# Designing a helical minibinder against a bacterial DUF4440 protein

The target is a bacterial protein containing a DUF4440 domain. The binding site lies mostly across its β-strands, with hydrophobic side chains in the middle and charged ones around the rim. A 63-residue minibinder lays two helices over this surface.

Target sequence: MSVVEAGDREAVVRAERALAEAHLSLALGVIDDLLHPDYVIVQPGGSVEAKAEVLASYRTGTRRWDKAGVDQLDVRLYDGTVVVIGRWQASGQNGAEHFDYQARFLSVWVKQNGRWQNVAYQSTEISGD

Starting binder: MSPDEEILETVKQMKEQLKKLKEKYEKKVEEGDEEAKKPLKLVKRMRRIVRRVYLALIMDYLK

Predicted starting complex, target first:
Amino acid sequence: MSVVEAGDREAVVRAERALAEAHLSLALGVIDDLLHPDYVIVQPGGSVEAKAEVLASYRTGTRRWDKAGVDQLDVRLYDGTVVVIGRWQASGQNGAEHFDYQARFLSVWVKQNGRWQNVAYQSTEISGD
Amino acid sequence: MSPDEEILETVKQMKEQLKKLKEKYEKKVEEGDEEAKKPLKLVKRMRRIVRRVYLALIMDYLK
């Protein structure tokens, strides 16, 4: 069983926040660096995408964020992986369509070549009035 | 509801959603939809991860 290194929780929290910030600036290179090659995402509506599909959608699509952030982070360490359960808040435009929503998410991070990378993400929308 | 109960319920819902997605894509592949093979593989991998996470969370909260 792997021993959890000091500061692994803090490093993953920083990575979560960096990933959210990269959406605001649409910094695709930063997003690419933070996503593991085997990344899988399951969206609230049930769509399932790999890393290449997500990056292609950001590169070629019209989605732009005005707000993209994470909070309420619960960080758990298991056998050299880090699981984060938190809240995602996002608003912006997708072409002419305005979006504004919150989601509870689960993300899984692994450390590869000294860097933490997000390998799995699933979220469910937190519906509010 | 406590934050721990909310977290457990959330991950339980995710686990249940993944089971339904797996069954959906399995049916599509059985019906000859080649485009469903990749999503099925991705869902299966995610399902293994989320099931392990859910078990670990249960064990944490029971202690």

None of these binders has been made or tested, so every structure and binding effect here is a prediction.

## The rim and the helix 2 face

Trial 1 combines D4Y, Q13L and Y61F, and is expected to give a much weaker binder than the start. None of the new side chains holds a steady target contact, although D4Y removes a negative charge near target D74. Farther away, binder K38 loses its salt bridge to target E53, and binder L42 leaves target E49 and A50. The contacts don't reveal which mutation is responsible.

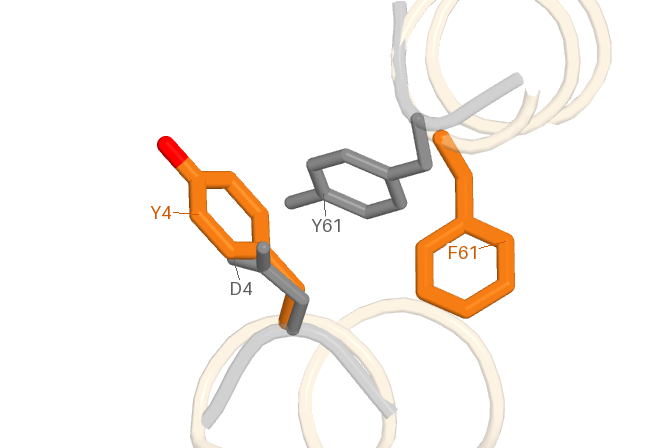
D4Y and Y61F, with the old binder overlaid on the new pose and no target residue near enough to draw; close-ups show old side chains in gray, new ones in orange and target residues in blue. The close-ups each come from a single predicted structure, whose polar contacts are dashed; the text counts only contacts that most of the models share.

In trial 2, I49V is computed to be strongly unfavorable. Binder I49 rests against target A120, whereas valine, one carbon shorter, only grazes target V108. The salt bridge to target E53 and binder D60's hydrogen bond to target Y78 also disappear, suggesting that this side chain helps seat the whole helix.

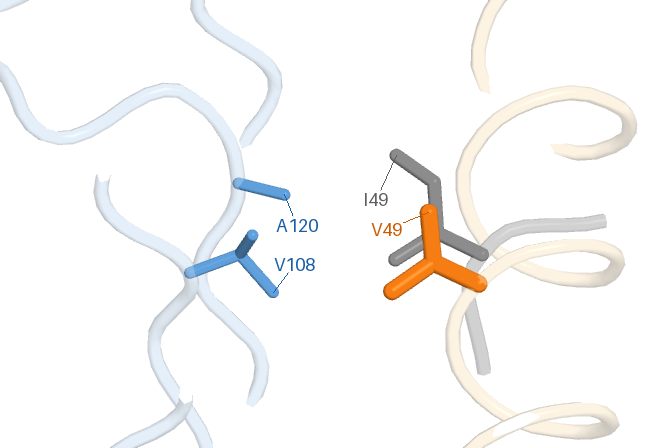
I49V with target V108 and A120.

L57Q, in trial 3, is expected to make a far weaker binder. The leucine lies against target R76 and I85. Glutamine hydrogen-bonds to target R76 and Y78 but gives up I85, and binder D60 no longer nestles against Y78. The new hydrogen bonds probably cannot repay the lost nonpolar contact, since these polar groups could bond to water anyway.

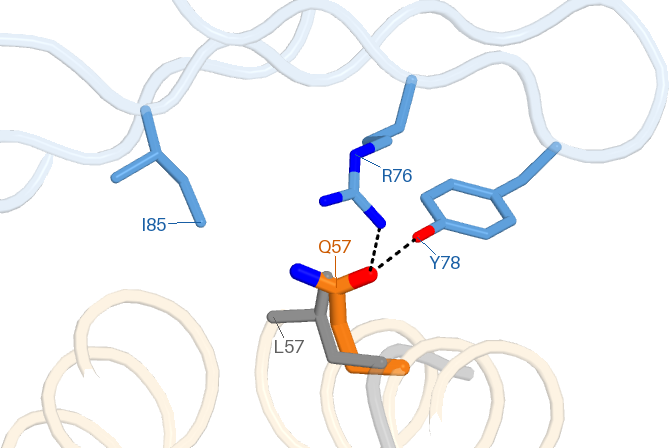
L57Q with target R76, Y78 and I85.

Trial 4 tries I49T, which is also computed to be highly unfavorable. Like valine, threonine loses target A120 and only brushes V108, and binder L42, R45 and M46 each give up some packing. Both substitutes are shorter than isoleucine, so reach is the likely shared problem.

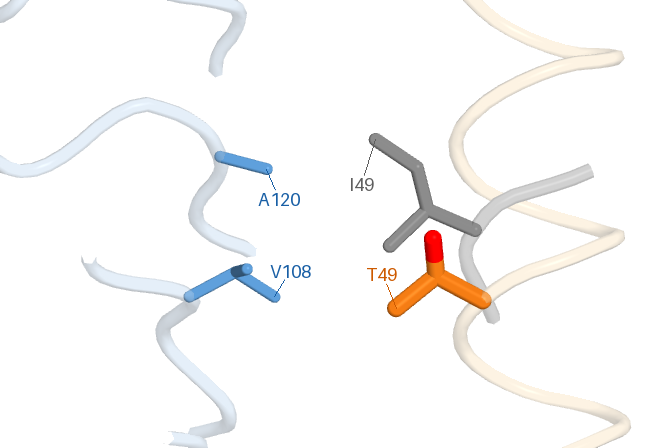
I49T with target V108 and A120.

With L42R in trial 5, the design is expected to be a weaker binder. Leucine covers target V48, E49 and A50, while arginine lies along target V40 and V48 and pairs with E53. Binder K38 loses its own bridge to E53, so the arginine seems merely to replace an existing ion pair while disturbing the packing.

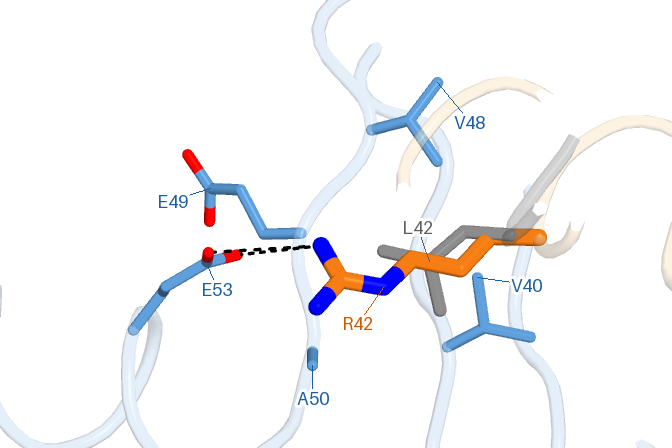
L42R with target V40, V48, E49, A50 and E53.

## Helix 1 and its neighbors on helix 2

Trial 6, Q17I, is computed to be very unfavorable. Binder Q17 hydrogen-bonds to the backbone of target P44 and to target Q122. Isoleucine's side chain can do neither and makes only glancing contact with Q122, which suggests that this spot needs a polar partner.

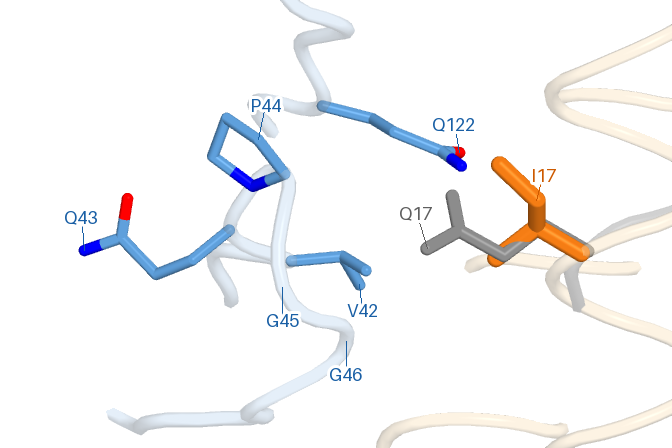
Q17I with target V42, P44, G46 and Q122.

V11I in trial 7 is expected to yield a much weaker binder. Both side chains touch target L106, but with isoleucine, binder D4 and I7 part from target D74, and binder L18 from target V42. The extra carbon may nudge helix 1 out of position.

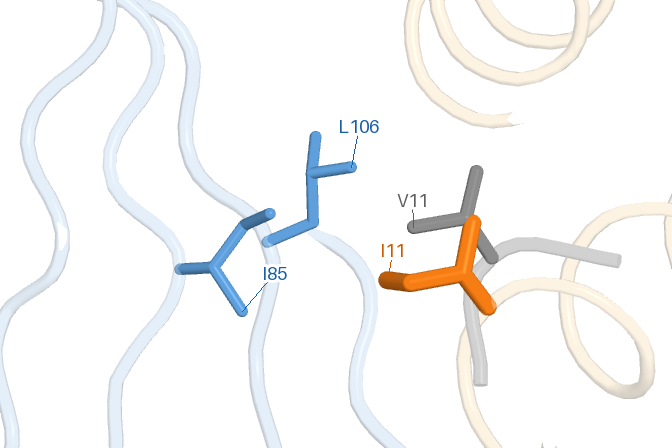
V11I with target I85 and L106.

Trial 8 brings together K38Y, V50N and D60N, a set computed to be strongly unfavorable. Tyrosine trades the salt bridge to target E53 for a hydrogen bond and packing. Binder N50 loses the valine's light touch on target Q122. Binder N60 stays against target Y78, but without the aspartate's hydrogen bond to it or its salt bridge to target R76. Losing charge pairing at both ends of the site is a plausible cost, though no mutation is isolated.

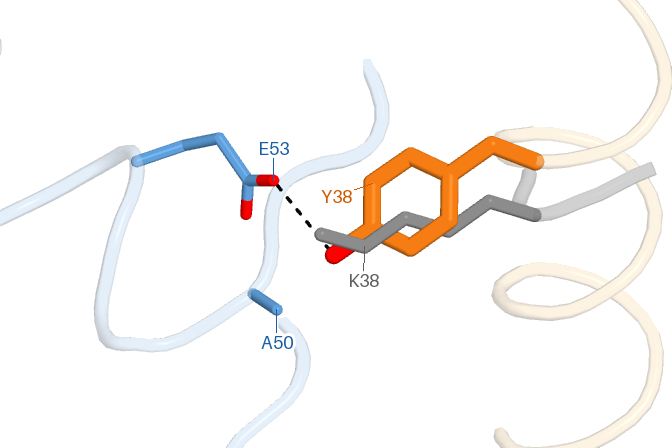
K38Y with target A50 and E53.

For M14S in trial 9, computed binding is about unchanged, and the start remains the best design so far. Methionine spreads over target F105, L106, Q122 and S123, with a backbone hydrogen bond to Q122. Serine offers only a hydrogen bond to Q122. New contacts may compensate: binder I7 moves to target R76, binder T10 to target I85, and binder Y25 settles against target V48.

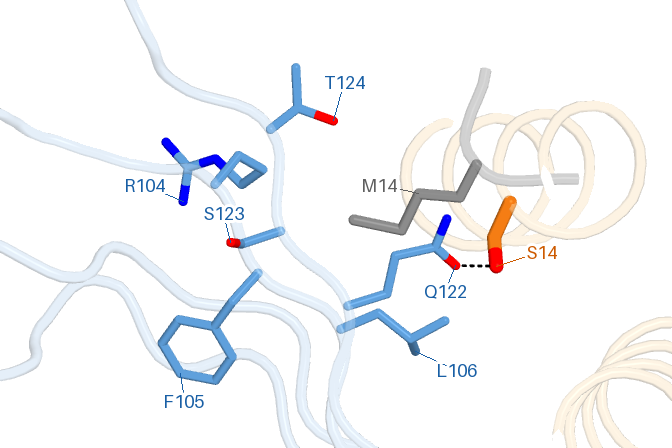
M14S with target F105, L106, Q122 and S123.

Trial 10 joins M14S with T10A and Y61F, and the result is expected to be a weaker binder. Serine again bonds to target Q122, binder position 10 exchanges target R104 for I85, and binder F61 skims target R76. Binder L18 also loses target V42. Since M14S alone is neutral, the cost probably comes from the added mutations or their interplay with it.

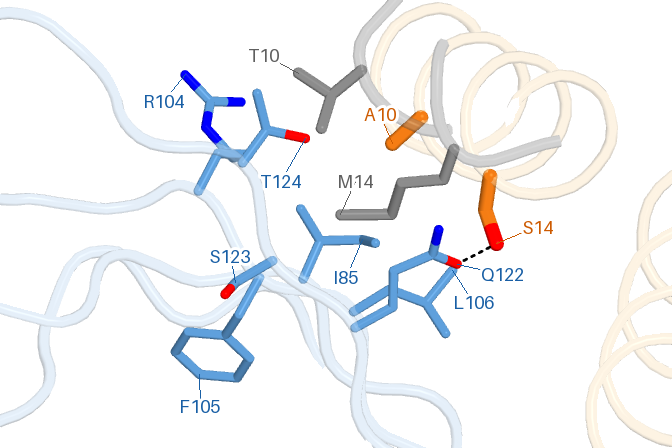
M14S and T10A with target I85, R104, L106 and Q122.

The trial 11 combination of M14F, L18F and R45H is computed to be unfavorable by a wide margin. Binder F14 loses target F105 and the backbone hydrogen bond to Q122, while binder F18 keeps the leucine's partners, target V42 and Q122. Binder H45 retains the bond to target D38's backbone but leans on target V40 instead of D38. Rigid rings may fit poorly here, although their separate effects are unknown.

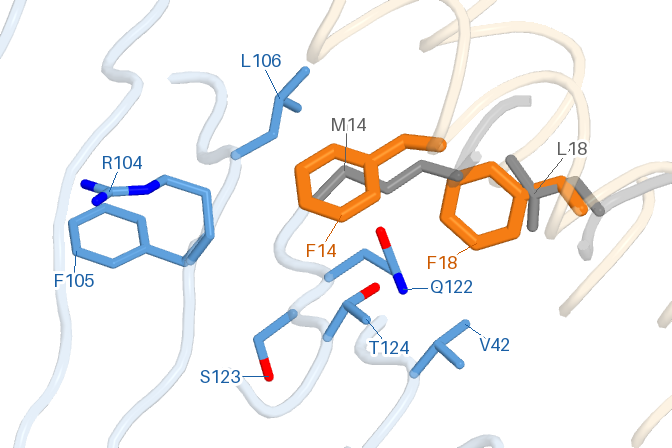
M14F and L18F with target V42, F105, L106 and Q122.

## The central strands and the flanking positions

In trial 12, M46H is computed to be favorable, and it becomes the best design so far. Histidine keeps the methionine's contacts with target V40, V42, A120, Y121 and Q122, and adds a hydrogen bond to Q122. Binder M14 also extends to target T124. The likely lesson is that a hydrogen bond helps when the packing around it survives, unlike with L57Q.

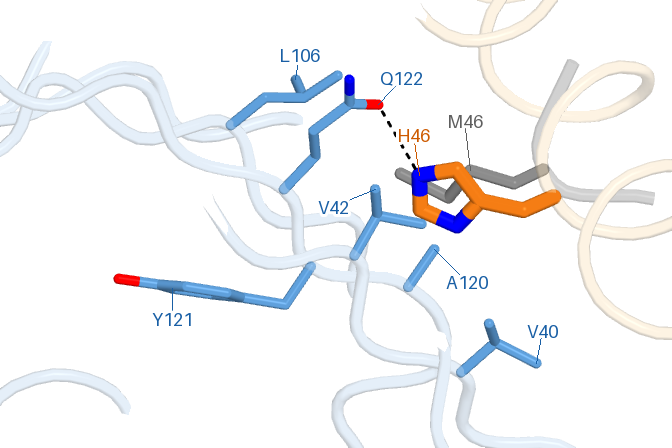
M46H with target V40, V42, A120, Y121 and Q122.

Trial 13 adds I7A, P39K and A56N. This design is expected to be a stronger binder and takes over as the best design so far. Where proline hardly reached target V48, binder K39 lies against it, hydrogen-bonds to its backbone and pairs with target E53 in place of binder K38. Binder A7 has only faint contact with target D74, R76 and I85, loosening the isoleucine's hold on D74 and I85. Binder N56 touches target Y78 as alanine did. The lysine is a tempting explanation, but the gain belongs to the set.

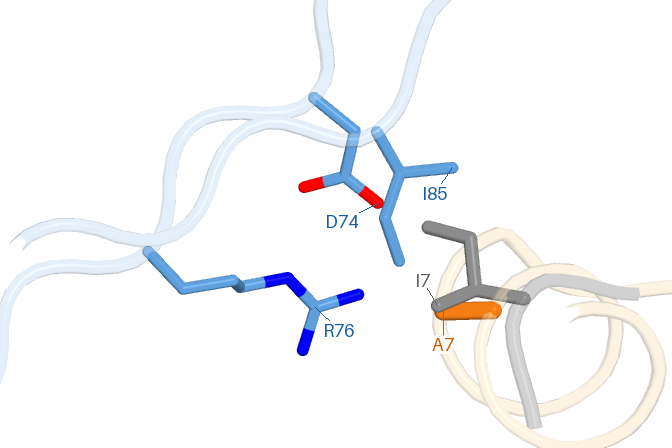
I7A with target D74, R76 and I85.

Building on that design, trial 14 makes N56D, which is computed to be roughly neutral and is not kept. Both side chains rest against target Y78, so this contact seems indifferent to the added charge.

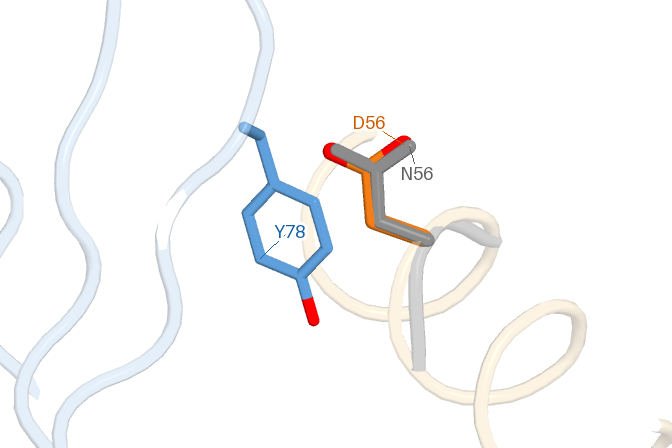
N56D with target Y78.

Y25A, in trial 15, leaves predicted binding about level, so the tyrosine stays. Its slight contacts with target G46 and V48 vanish, as do binder K39's hydrogen bond to V48 and salt bridge to target E53. That argues against crediting those lysine bonds alone for the earlier gain.

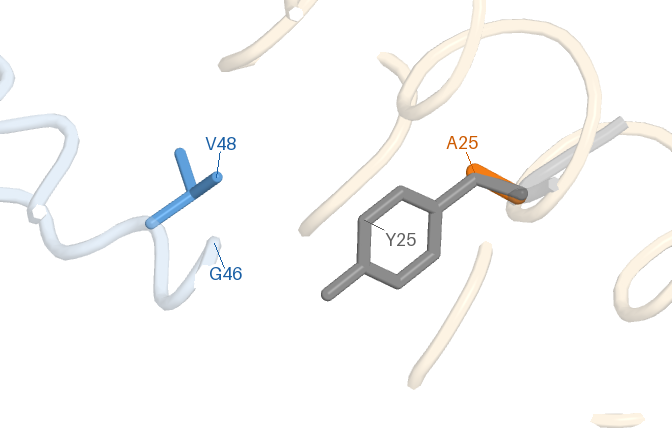
Y25A with target G46 and V48.

Trial 16 combines K19E, K41E and H46M, is expected to bind about as well, and is not carried forward. Binder positions 19 and 41 have no steady target contact with either charge. The restored methionine keeps most of the central packing and adds target I41, but loses Q122. Histidine's advantage may depend on context, or the charge reversals may offset its removal.

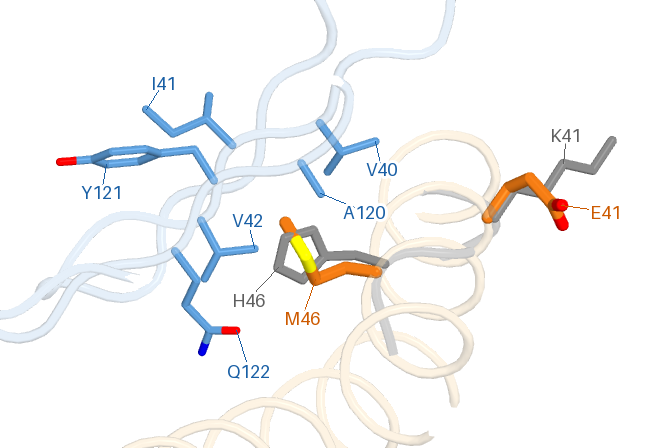
H46M and K41E with target V40, I41, V42, A120, Y121 and Q122.

With L21I, V50I and N56Q in trial 17, the computed effect is again near neutral, and the best design so far stands. Binder position 21 still meets target G46, and position 56 still meets target Y78. Binder I50 only brushes target L106 and Q122, where valine sat against L106, and binder K39 loses its packing against target V48. These conservative changes appear tolerable together.

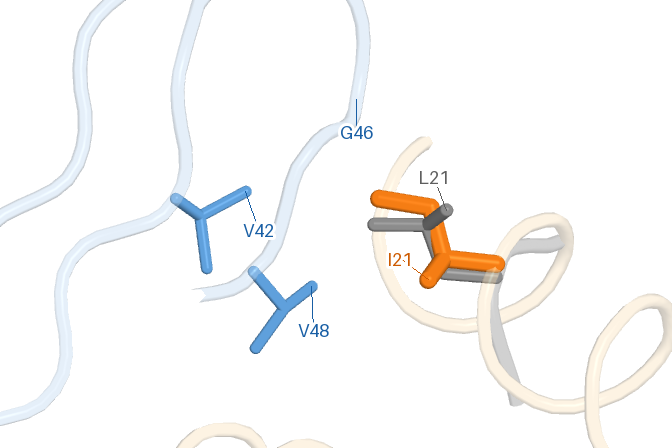
L21I with target V42, G46 and V48.

Trial 18 introduces M14I, Y25E and H46F, and is expected to produce a far weaker binder. Binder I14 keeps only target L106 and Q122, and binder E25 has no lasting contact. Binder F46 covers the same residues as histidine but cannot hydrogen-bond to Q122. Binder L18 loses target V42, L21 shifts from target G46 to V48, and K39 loses target E53. Serine at 14 and alanine at 25 were tolerated, so awkward shape or charge may matter more than lost contacts, but no single mutation can be blamed.

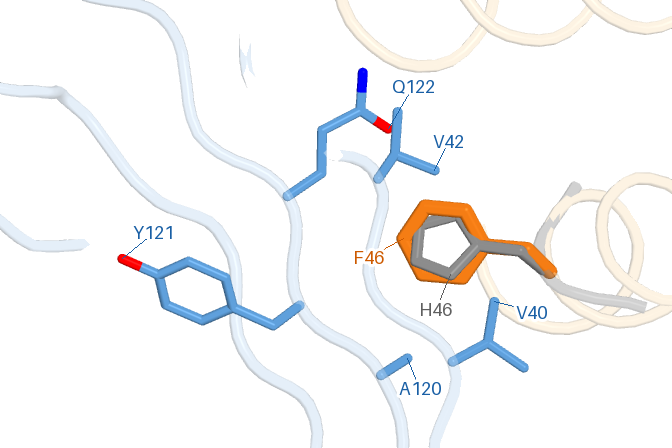
H46F with target V40, V42, A120, Y121 and Q122.

## What this target wants from a binder

The overall best design comes from trial 13 and carries I7A, P39K, M46H and A56N. It has a confidently modelled interface and is expected to be a stronger binder than the start.

Final binder: MSPDEEALETVKQMKEQLKKLKEKYEKKVEEGDEEAKKKLKLVKRHRRIVRRVYLNLIMDYLK

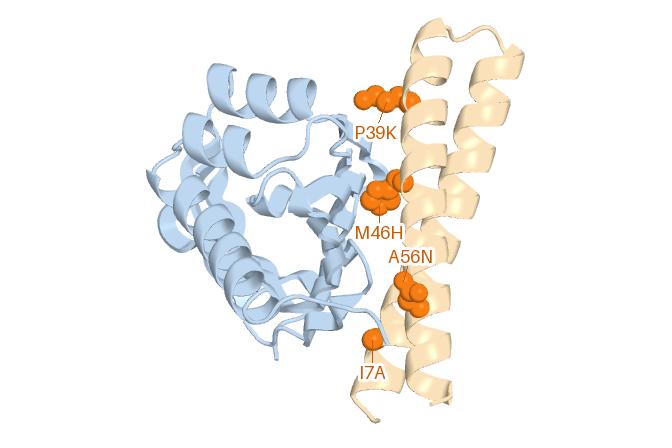
The final complex, with the target in pale blue, the binder in pale orange and side chains that differ from the start as orange spheres.

In the center, the predictions favor closely fitted hydrophobic side chains on the binder: isoleucine at 49 for target A120 and V108, leucine at 42 beside target V48, leucine at 57 against target R76, and the compact valine at 11. Around target Q122, they favor side chains that can hydrogen-bond, with glutamine at binder position 17 and histidine at 46, though methionine at 46 can serve in another context. Binder M14 makes broad contact, yet serine is tolerated there.

At the rim, the favored design pairs binder K39 with target E53, and binder D4 and D60 with target R76, though none of these pairs is shown to be essential. Binder positions 25 and 56 appear more forgiving.

The predictions argue against shortening binder I49, enlarging V11, making Q17 hydrophobic, or trading L42 or L57 for a polar side chain, even one that forms new bonds.